User: The target is a transcription regulator AsnC/Lrp ligand binding domain-containing protein from the TACK group.

Target sequence: MDTIEVNPRKLGFEFDTFIGIDVRPERYINVLEKLKSLKEVISLYSSSGDHMALIRCWFRSSGELVNFVRKLRKVEGITRVCPAIVLERIK

Starting minibinder: EKEILVLRIDEDANFELIQSNGKVSSKDIEKLANVMIRLAVVFEFSEEEVENMLRRFIKELGLPEKLLKEFLKMWREEKEEYEEEEEEEEEN

This is the structural model for those sequences.
Amino acid sequence: MDTIEVNPRKLGFEFDTFIGIDVRPERYINVLEKLKSLKEVISLYSSSGDHMALIRCWFRSSGELVNFVRKLRKVEGITRVCPAIVLERIK
Amino acid sequence: EKEILVLRIDEDANFELIQSNGKVSSKDIEKLANVMIRLAVVFEFSEEEVENMLRRFIKELGLPEKLLKEFLKMWREEKEEYEEEEEEEEEN
């Protein structure tokens, strides 16, 4: 059964990126609220026991991706940013 | 067949390139190289860390080794631009 799933490359988003984020415990909730507000974040997954978040972002260019990572590193409470860039082709 | 290329990189200069099945297009390689170089600047990798990362990228994707000098030049240019931007932003 087919699902309604958007392929980001068909919409002009060249970069499908998953970003792992570590957060100081006392800032965790504030950082999650900040991440929820960002338009670049299409999915947010949280692990409260480890004070971690995983976000999925689509970017149109490498510049957008890199600028977003730079902004994340400036958010108070974020201690580590680990992007994983995925390029996928369909047979 | 799906072709999947994943570049994972973190602030400690840990780097993983995962490639499944077949060859990756030259367009995708160029996109990843550009992202990799720009992130290395943002994460403030040392020149040694950048060179090691680029050598591994070139080797794993079967690219000509002469590209190392070109990639290092791109990184140096991006680093200079980034440092100018950071100084302007922090003067407030």

Expert: The structures and binding effects here are model predictions, so experiments might show something different.

User: What does F43→V do in the binder's first helix?

Expert: It is predicted to bind far more weakly, so the starting design stays the baseline. The phenylalanine ring lies against target V69, R73 and P83, while valine reaches only R73. Binder V42 gains contact with target V66, but other contacts disappear, including binder L32 with target I85. Valine is probably too small to fill the space between the target's helix and strand.

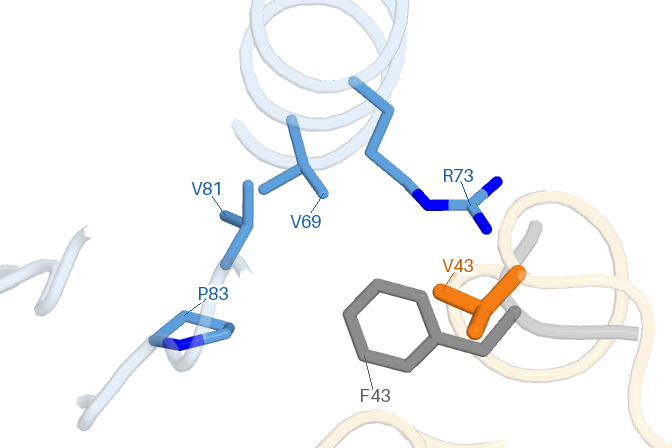
F43→V with target V69, R73, V81 and P83; close-ups show the old side chain in gray, the new one in orange and target residues in blue. Here and below, any dashes link polar atoms that lie close in one sampled model; some don't hold up in repeat predictions, and the text doesn't count them.

User: What about V6→I, on the binder's strand?

Expert: Predicted binding is about the same, and the baseline stands. Both branched, nonpolar side chains rest on target V86, and the extra carbon finds no new partner.

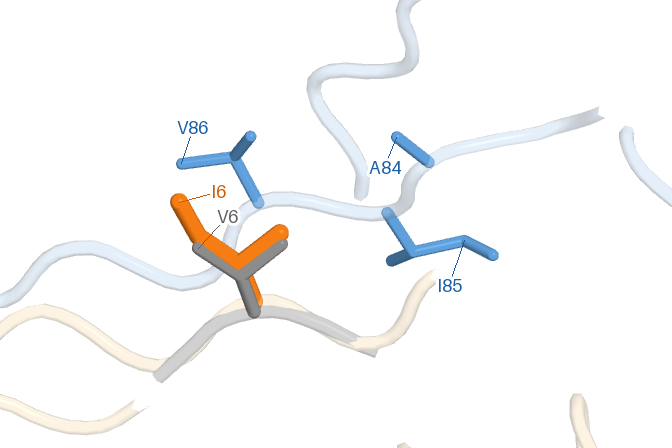
V6→I beside target A84, I85 and V86.

User: And V6→I/E11→P together?

Expert: This variant comes out ahead in the prediction and becomes the baseline. Binder I6 still meets target V86. In the loop after the strand, proline stays against target R80 and V81 but gives up glutamate's salt bridge to R73 and hydrogen bond to the V81 backbone. Binder V42 also loses its backbone hydrogen bond to target R73. Since V6→I alone makes no difference, the gain seems to need the change at 11, though the contacts don't explain it.

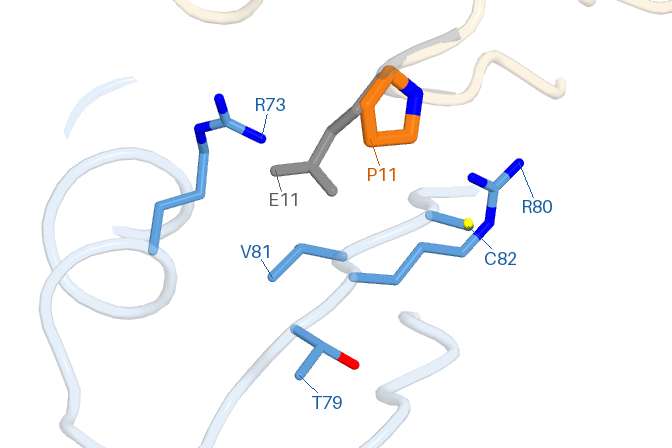
E11→P with target R73, R80 and V81.

User: How does N34→Q fare in the first helix?

Expert: It comes out level in the prediction and is not kept. Either amide forms a hydrogen bond with target S62, and the longer glutamine also leans against that serine, with no evident benefit.

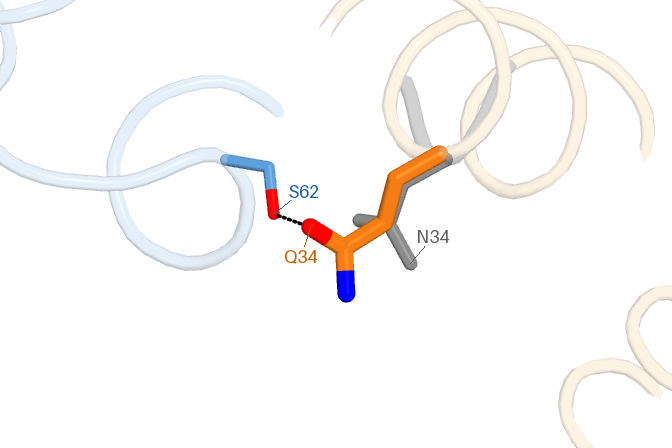
N34→Q next to target S62.

User: What happens with L5→W on the strand?

Expert: The variant is a poorer predicted binder, so leucine stays. The backbone hydrogen bond to target L87 survives, and binder K2 gains a salt bridge to target E5, but binder L32 loses contact with target I85. The bulky indole may disturb how the binder's strand and helix sit together on the target.

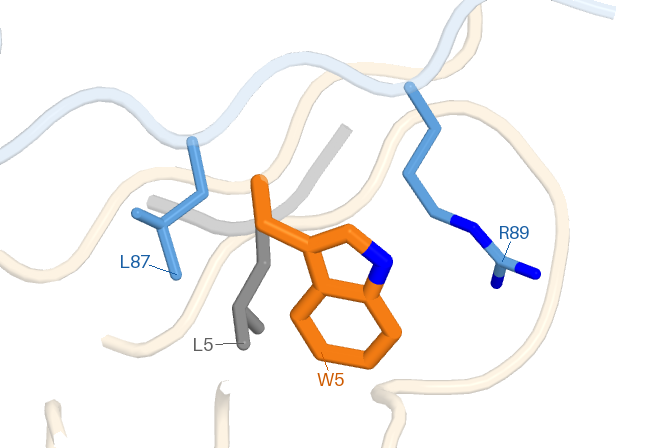
L5→W with target L87 and R89.

User: And E3→Y, near the start of that strand?

Expert: It is predicted to bind more tightly and joins the baseline. Glutamate offers only a backbone hydrogen bond to target R89. Tyrosine keeps that bond and also lies against the arginine. An aromatic ring suits arginine's long chain and flat charged end, which plausibly accounts for the gain.

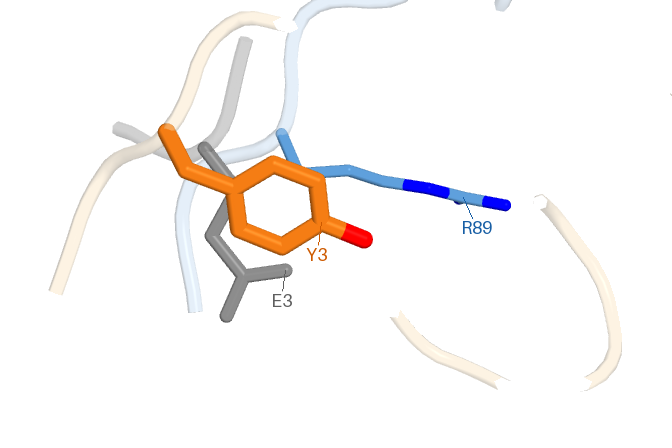
E3→Y beside target R89.

User: What does I9→V do, farther along the strand?

Expert: The prediction hardly moves, and I9 remains. The backbone hydrogen bond to target P83 holds with either residue. Nearby shifts may cancel out: binder L39 gains target P83, for instance, while binder P11 loses target V81.

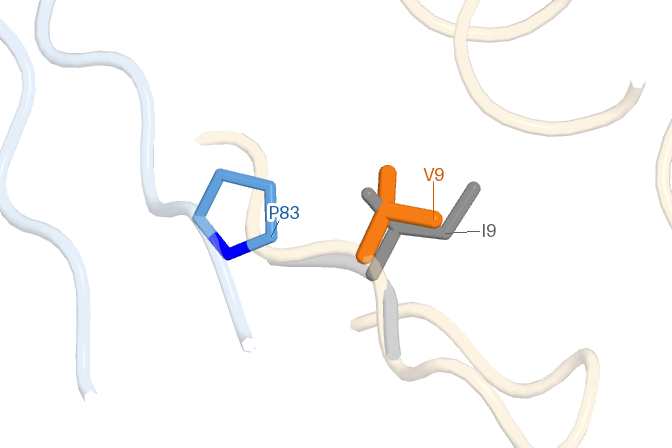
I9→V next to target P83.

User: What about E85→Y in the binder's third helix?

Expert: It is about as good a predicted binder as the baseline, which keeps E85. The salt bridge to target R70 goes and tyrosine finds no lasting partner, while binder I9 settles against target P83. That bridge appears dispensable, perhaps because other binder glutamates also reach R70.

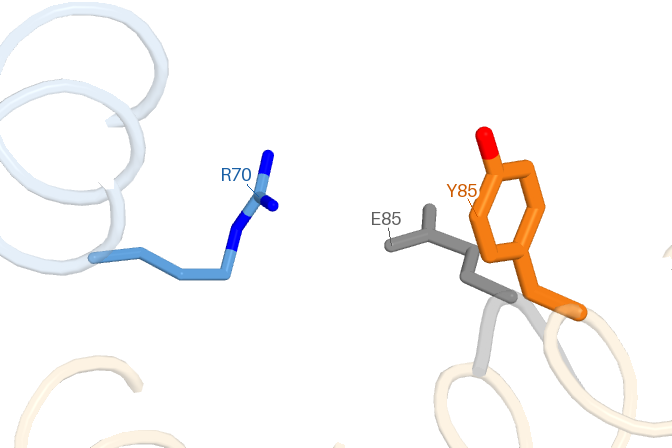
E85→Y with target R70.

User: And Y82→F in the same helix?

Expert: Predicted binding is essentially unchanged, so Y82 stays. Both rings lie against target R70, suggesting that the hydroxyl adds little.

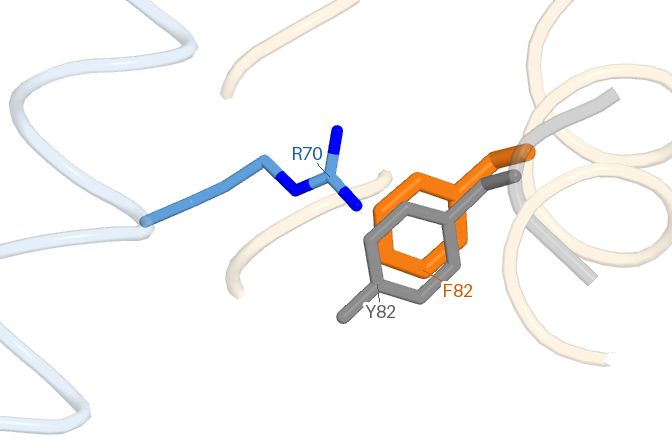
Y82→F beside target R70.

User: How does the neighboring change E81→K fare?

Expert: This variant is a better predicted binder and becomes the baseline. Neither residue makes a persistent contact with the target, and the only addition is binder I9 resting against target P83. Reversing the charge might ease repulsion within this glutamate-rich helix, but the contacts don't establish a cause.

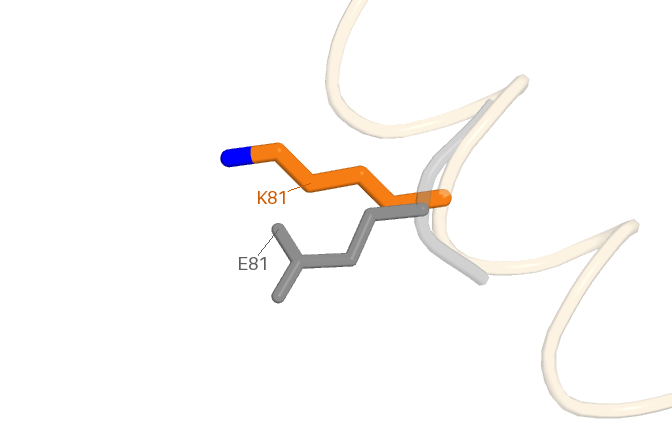
E81→K, with no target residue near enough to be drawn.

User: What does I9→V do on this baseline?

Expert: Here it comes out behind in the prediction, so I9 is retained. Isoleucine now rests against target P83 as well as forming the backbone hydrogen bond, and valine keeps only the bond. Binder D28 also loses its salt bridge to target R9, although binder E1 and K2 gain contacts. Shortening the side chain may cost more now that it has a contact to lose, so the same change can fare differently in a different background.

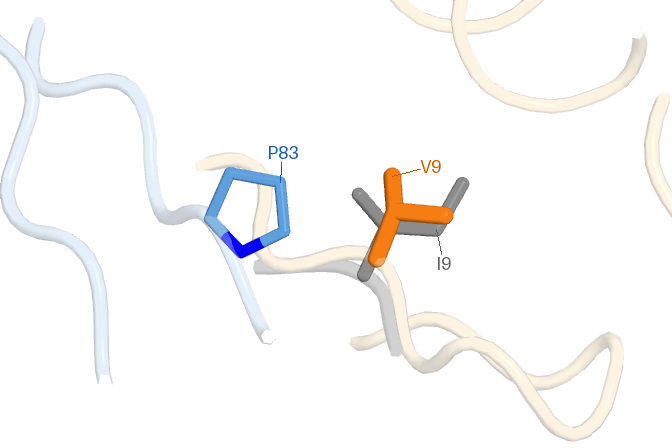
I9→V with target P83.

User: What about V24→F/L32→A?

Expert: The pair is predicted to bind far more weakly and is dropped. Binder position 24, in a loop, has no stable target contact with either residue. In the first helix, L32 covers target I85 and L87, whereas alanine only grazes L87. Binder K2, I6 and I9 lose side-chain contacts too. Uncovering that nonpolar patch is a likely cause, but neither change is tested alone.

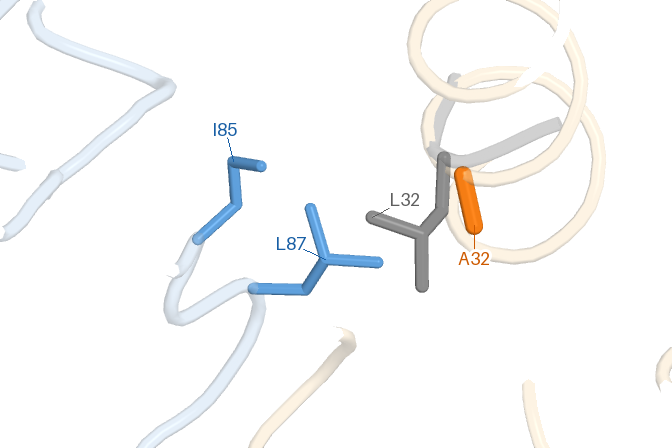
L32→A beside target I85 and L87.

User: And E89→D, late in the third helix?

Expert: It makes no real difference to predicted binding, and the baseline stands. Glutamate forms salt bridges with target R70 and K74, while the shorter aspartate holds neither. As at binder position 85, these charge pairs seem to contribute little.

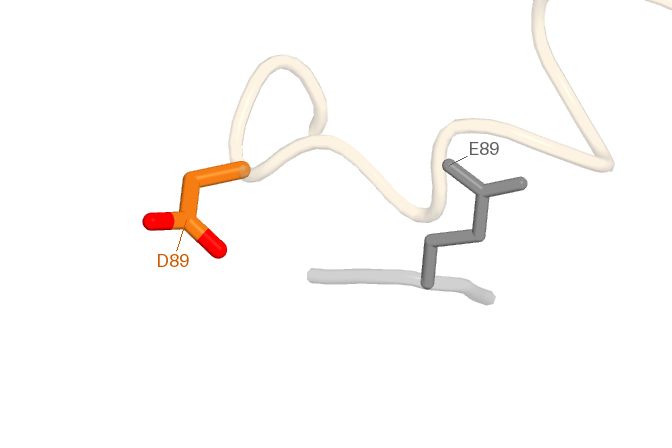
E89→D with the old binder laid onto the new pose, and no target residue close enough to be drawn.

User: What happens with K2→N, just before the strand?

Expert: The variant ties with the baseline in the prediction, so K2 stays. Both residues touch target I90. Asparagine adds a hydrogen bond to the backbone of target K91, which may be worth little at a chain end, where water can readily compete.

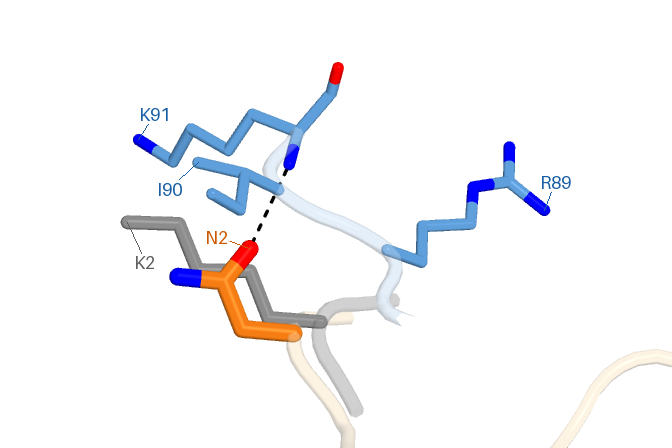
K2→N with target R89, I90 and K91.

User: How about Y3→D?

Expert: It is a poorer predicted binder, and tyrosine is kept. Aspartate preserves the backbone hydrogen bond to target R89, but it neither lies against the arginine nor forms a salt bridge with it. A new bridge from binder K2 to target E88 doesn't make up the difference. Both acidic residues trail tyrosine here, suggesting that a broad contact surface matters more than opposite charge.

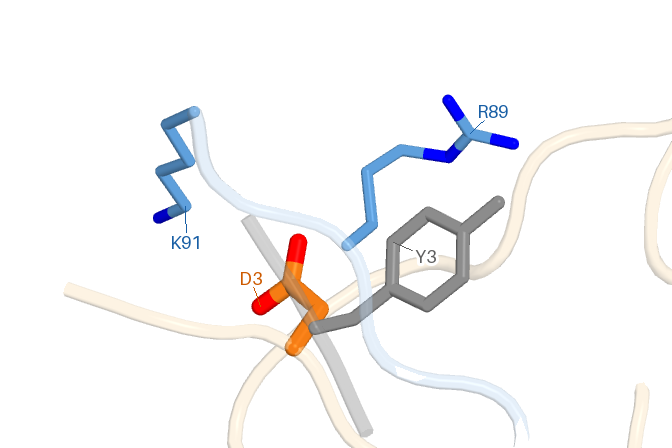
Y3→D next to target R89 and K91.

User: What does N34→Q do on the current baseline?

Expert: Once again predicted binding stays about level, and N34 remains. Both amides hydrogen-bond to target S62, which seems to accept either length.

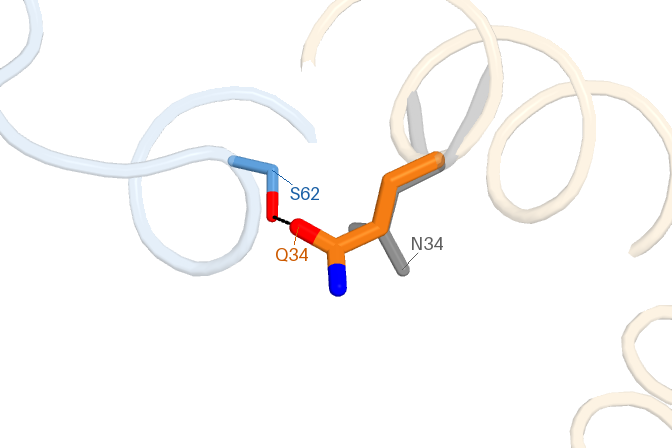
N34→Q with target S62.

User: And K31→V/V42→I, both in the first helix?

Expert: This variant comes out behind in the prediction and is not kept. Valine at 31 stays against target F15 but loses lysine's salt bridge to target E14, along with its closeness to the like-charged R9. Isoleucine at 42 extends contact from target R70 to V66 and V69. Elsewhere, binder E1 and K2 gain contacts, while binder D28 loses target R9 and binder L32 loses target I85. The helix may sit less well overall, though the effect can't be assigned to either change.

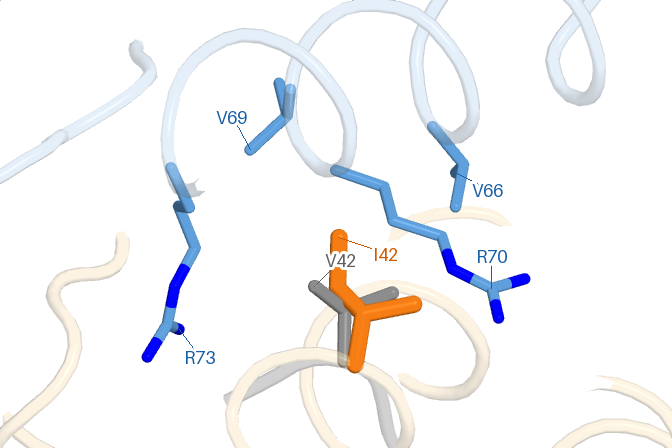
V42→I among target V66, V69, R70 and R73.

User: What about P11→N in the loop?

Expert: It is predicted to bind about equally well, so proline stays. Where proline rests on target R80 and V81, asparagine touches R73 and R80 and hydrogen-bonds to the backbone of T79 and V81. Binder I9 and D10 lose some packing, possibly offsetting that. Proline's rigidity therefore looks unnecessary. Both residues lack the original glutamate's charge, which may help between the acidic binder residues D10 and D12.

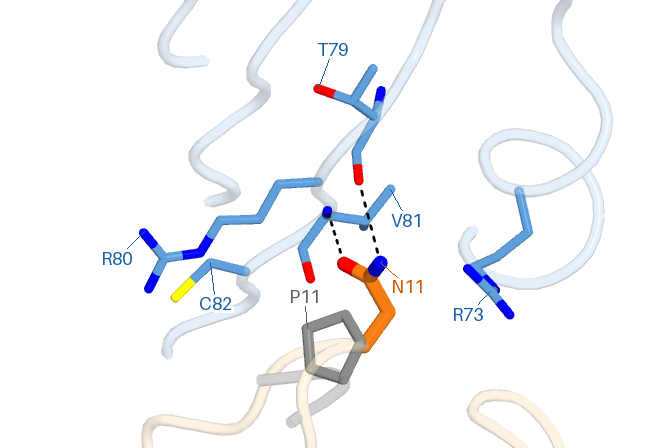
P11→N with target R73, T79, R80 and V81.

User: How does E1→S/K31→L fare?

Expert: The pair comes out even in the prediction, leaving the baseline as it is. Either residue at binder position 1 only brushes target R89 and K91. Leucine at 31 keeps contact with target F15 while shedding both lysine's attraction to target E14 and its likely repulsion from target R9, effects that may balance.

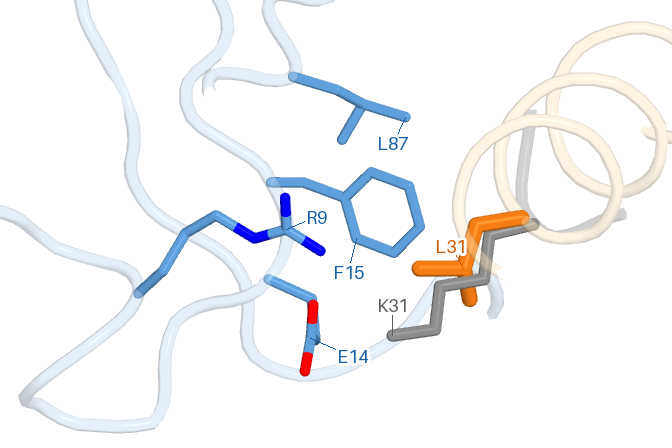
K31→L among target R9, E14, F15 and L87.

User: Which design is best overall?

Expert: The one carrying E3→Y/V6→I/E11→P/E81→K. It is a far better predicted binder than the starting design, and its interface is modelled with confidence.

Final sequence: EKYILILRIDPDANFELIQSNGKVSSKDIEKLANVMIRLAVVFEFSEEEVENMLRRFIKELGLPEKLLKEFLKMWREEKEKYEEEEEEEEEN

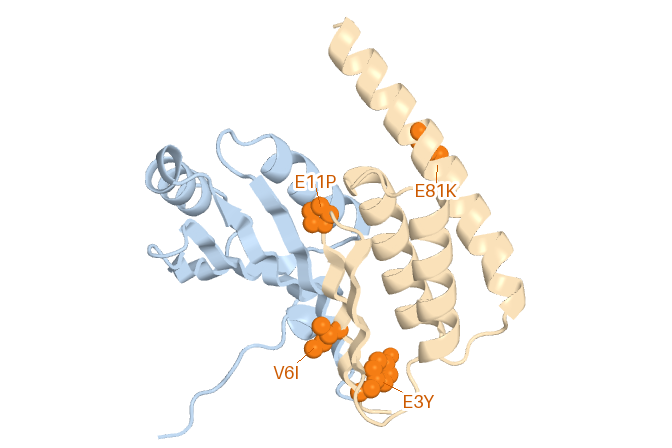
The whole final complex, with the target in pale blue, the binder in pale orange and the side chains that differ from the start as orange spheres.

User: What does this target want from a binder?

Expert: The predictions favor a strand paired with the target's own, through backbone hydrogen bonds from binder positions 3, 5, 7 and 9 to target R89, L87, I85 and P83. Along it they prefer tyrosine to an acid at 3, leucine to tryptophan at 5 and, in the final background, isoleucine to valine at 9. An uncharged proline or asparagine suits position 11, between the aspartates that pair with target R80.

They also favor nonpolar side chains on the first helix: binder L32 over target I85 and L87, and a large ring at 43 against target V69, R73 and P83. Binder V35 and L39 complete that face, though neither is varied. Shrinking these anchors is the main thing to avoid, since the largest predicted losses come with F43→V and with the pair that includes L32→A.

There is more freedom at binder positions 2, 34 and 82, and the salt bridges from either 85 or 89 can go at little predicted cost. Lysine is favored over glutamate at binder position 81, even without a lasting target contact.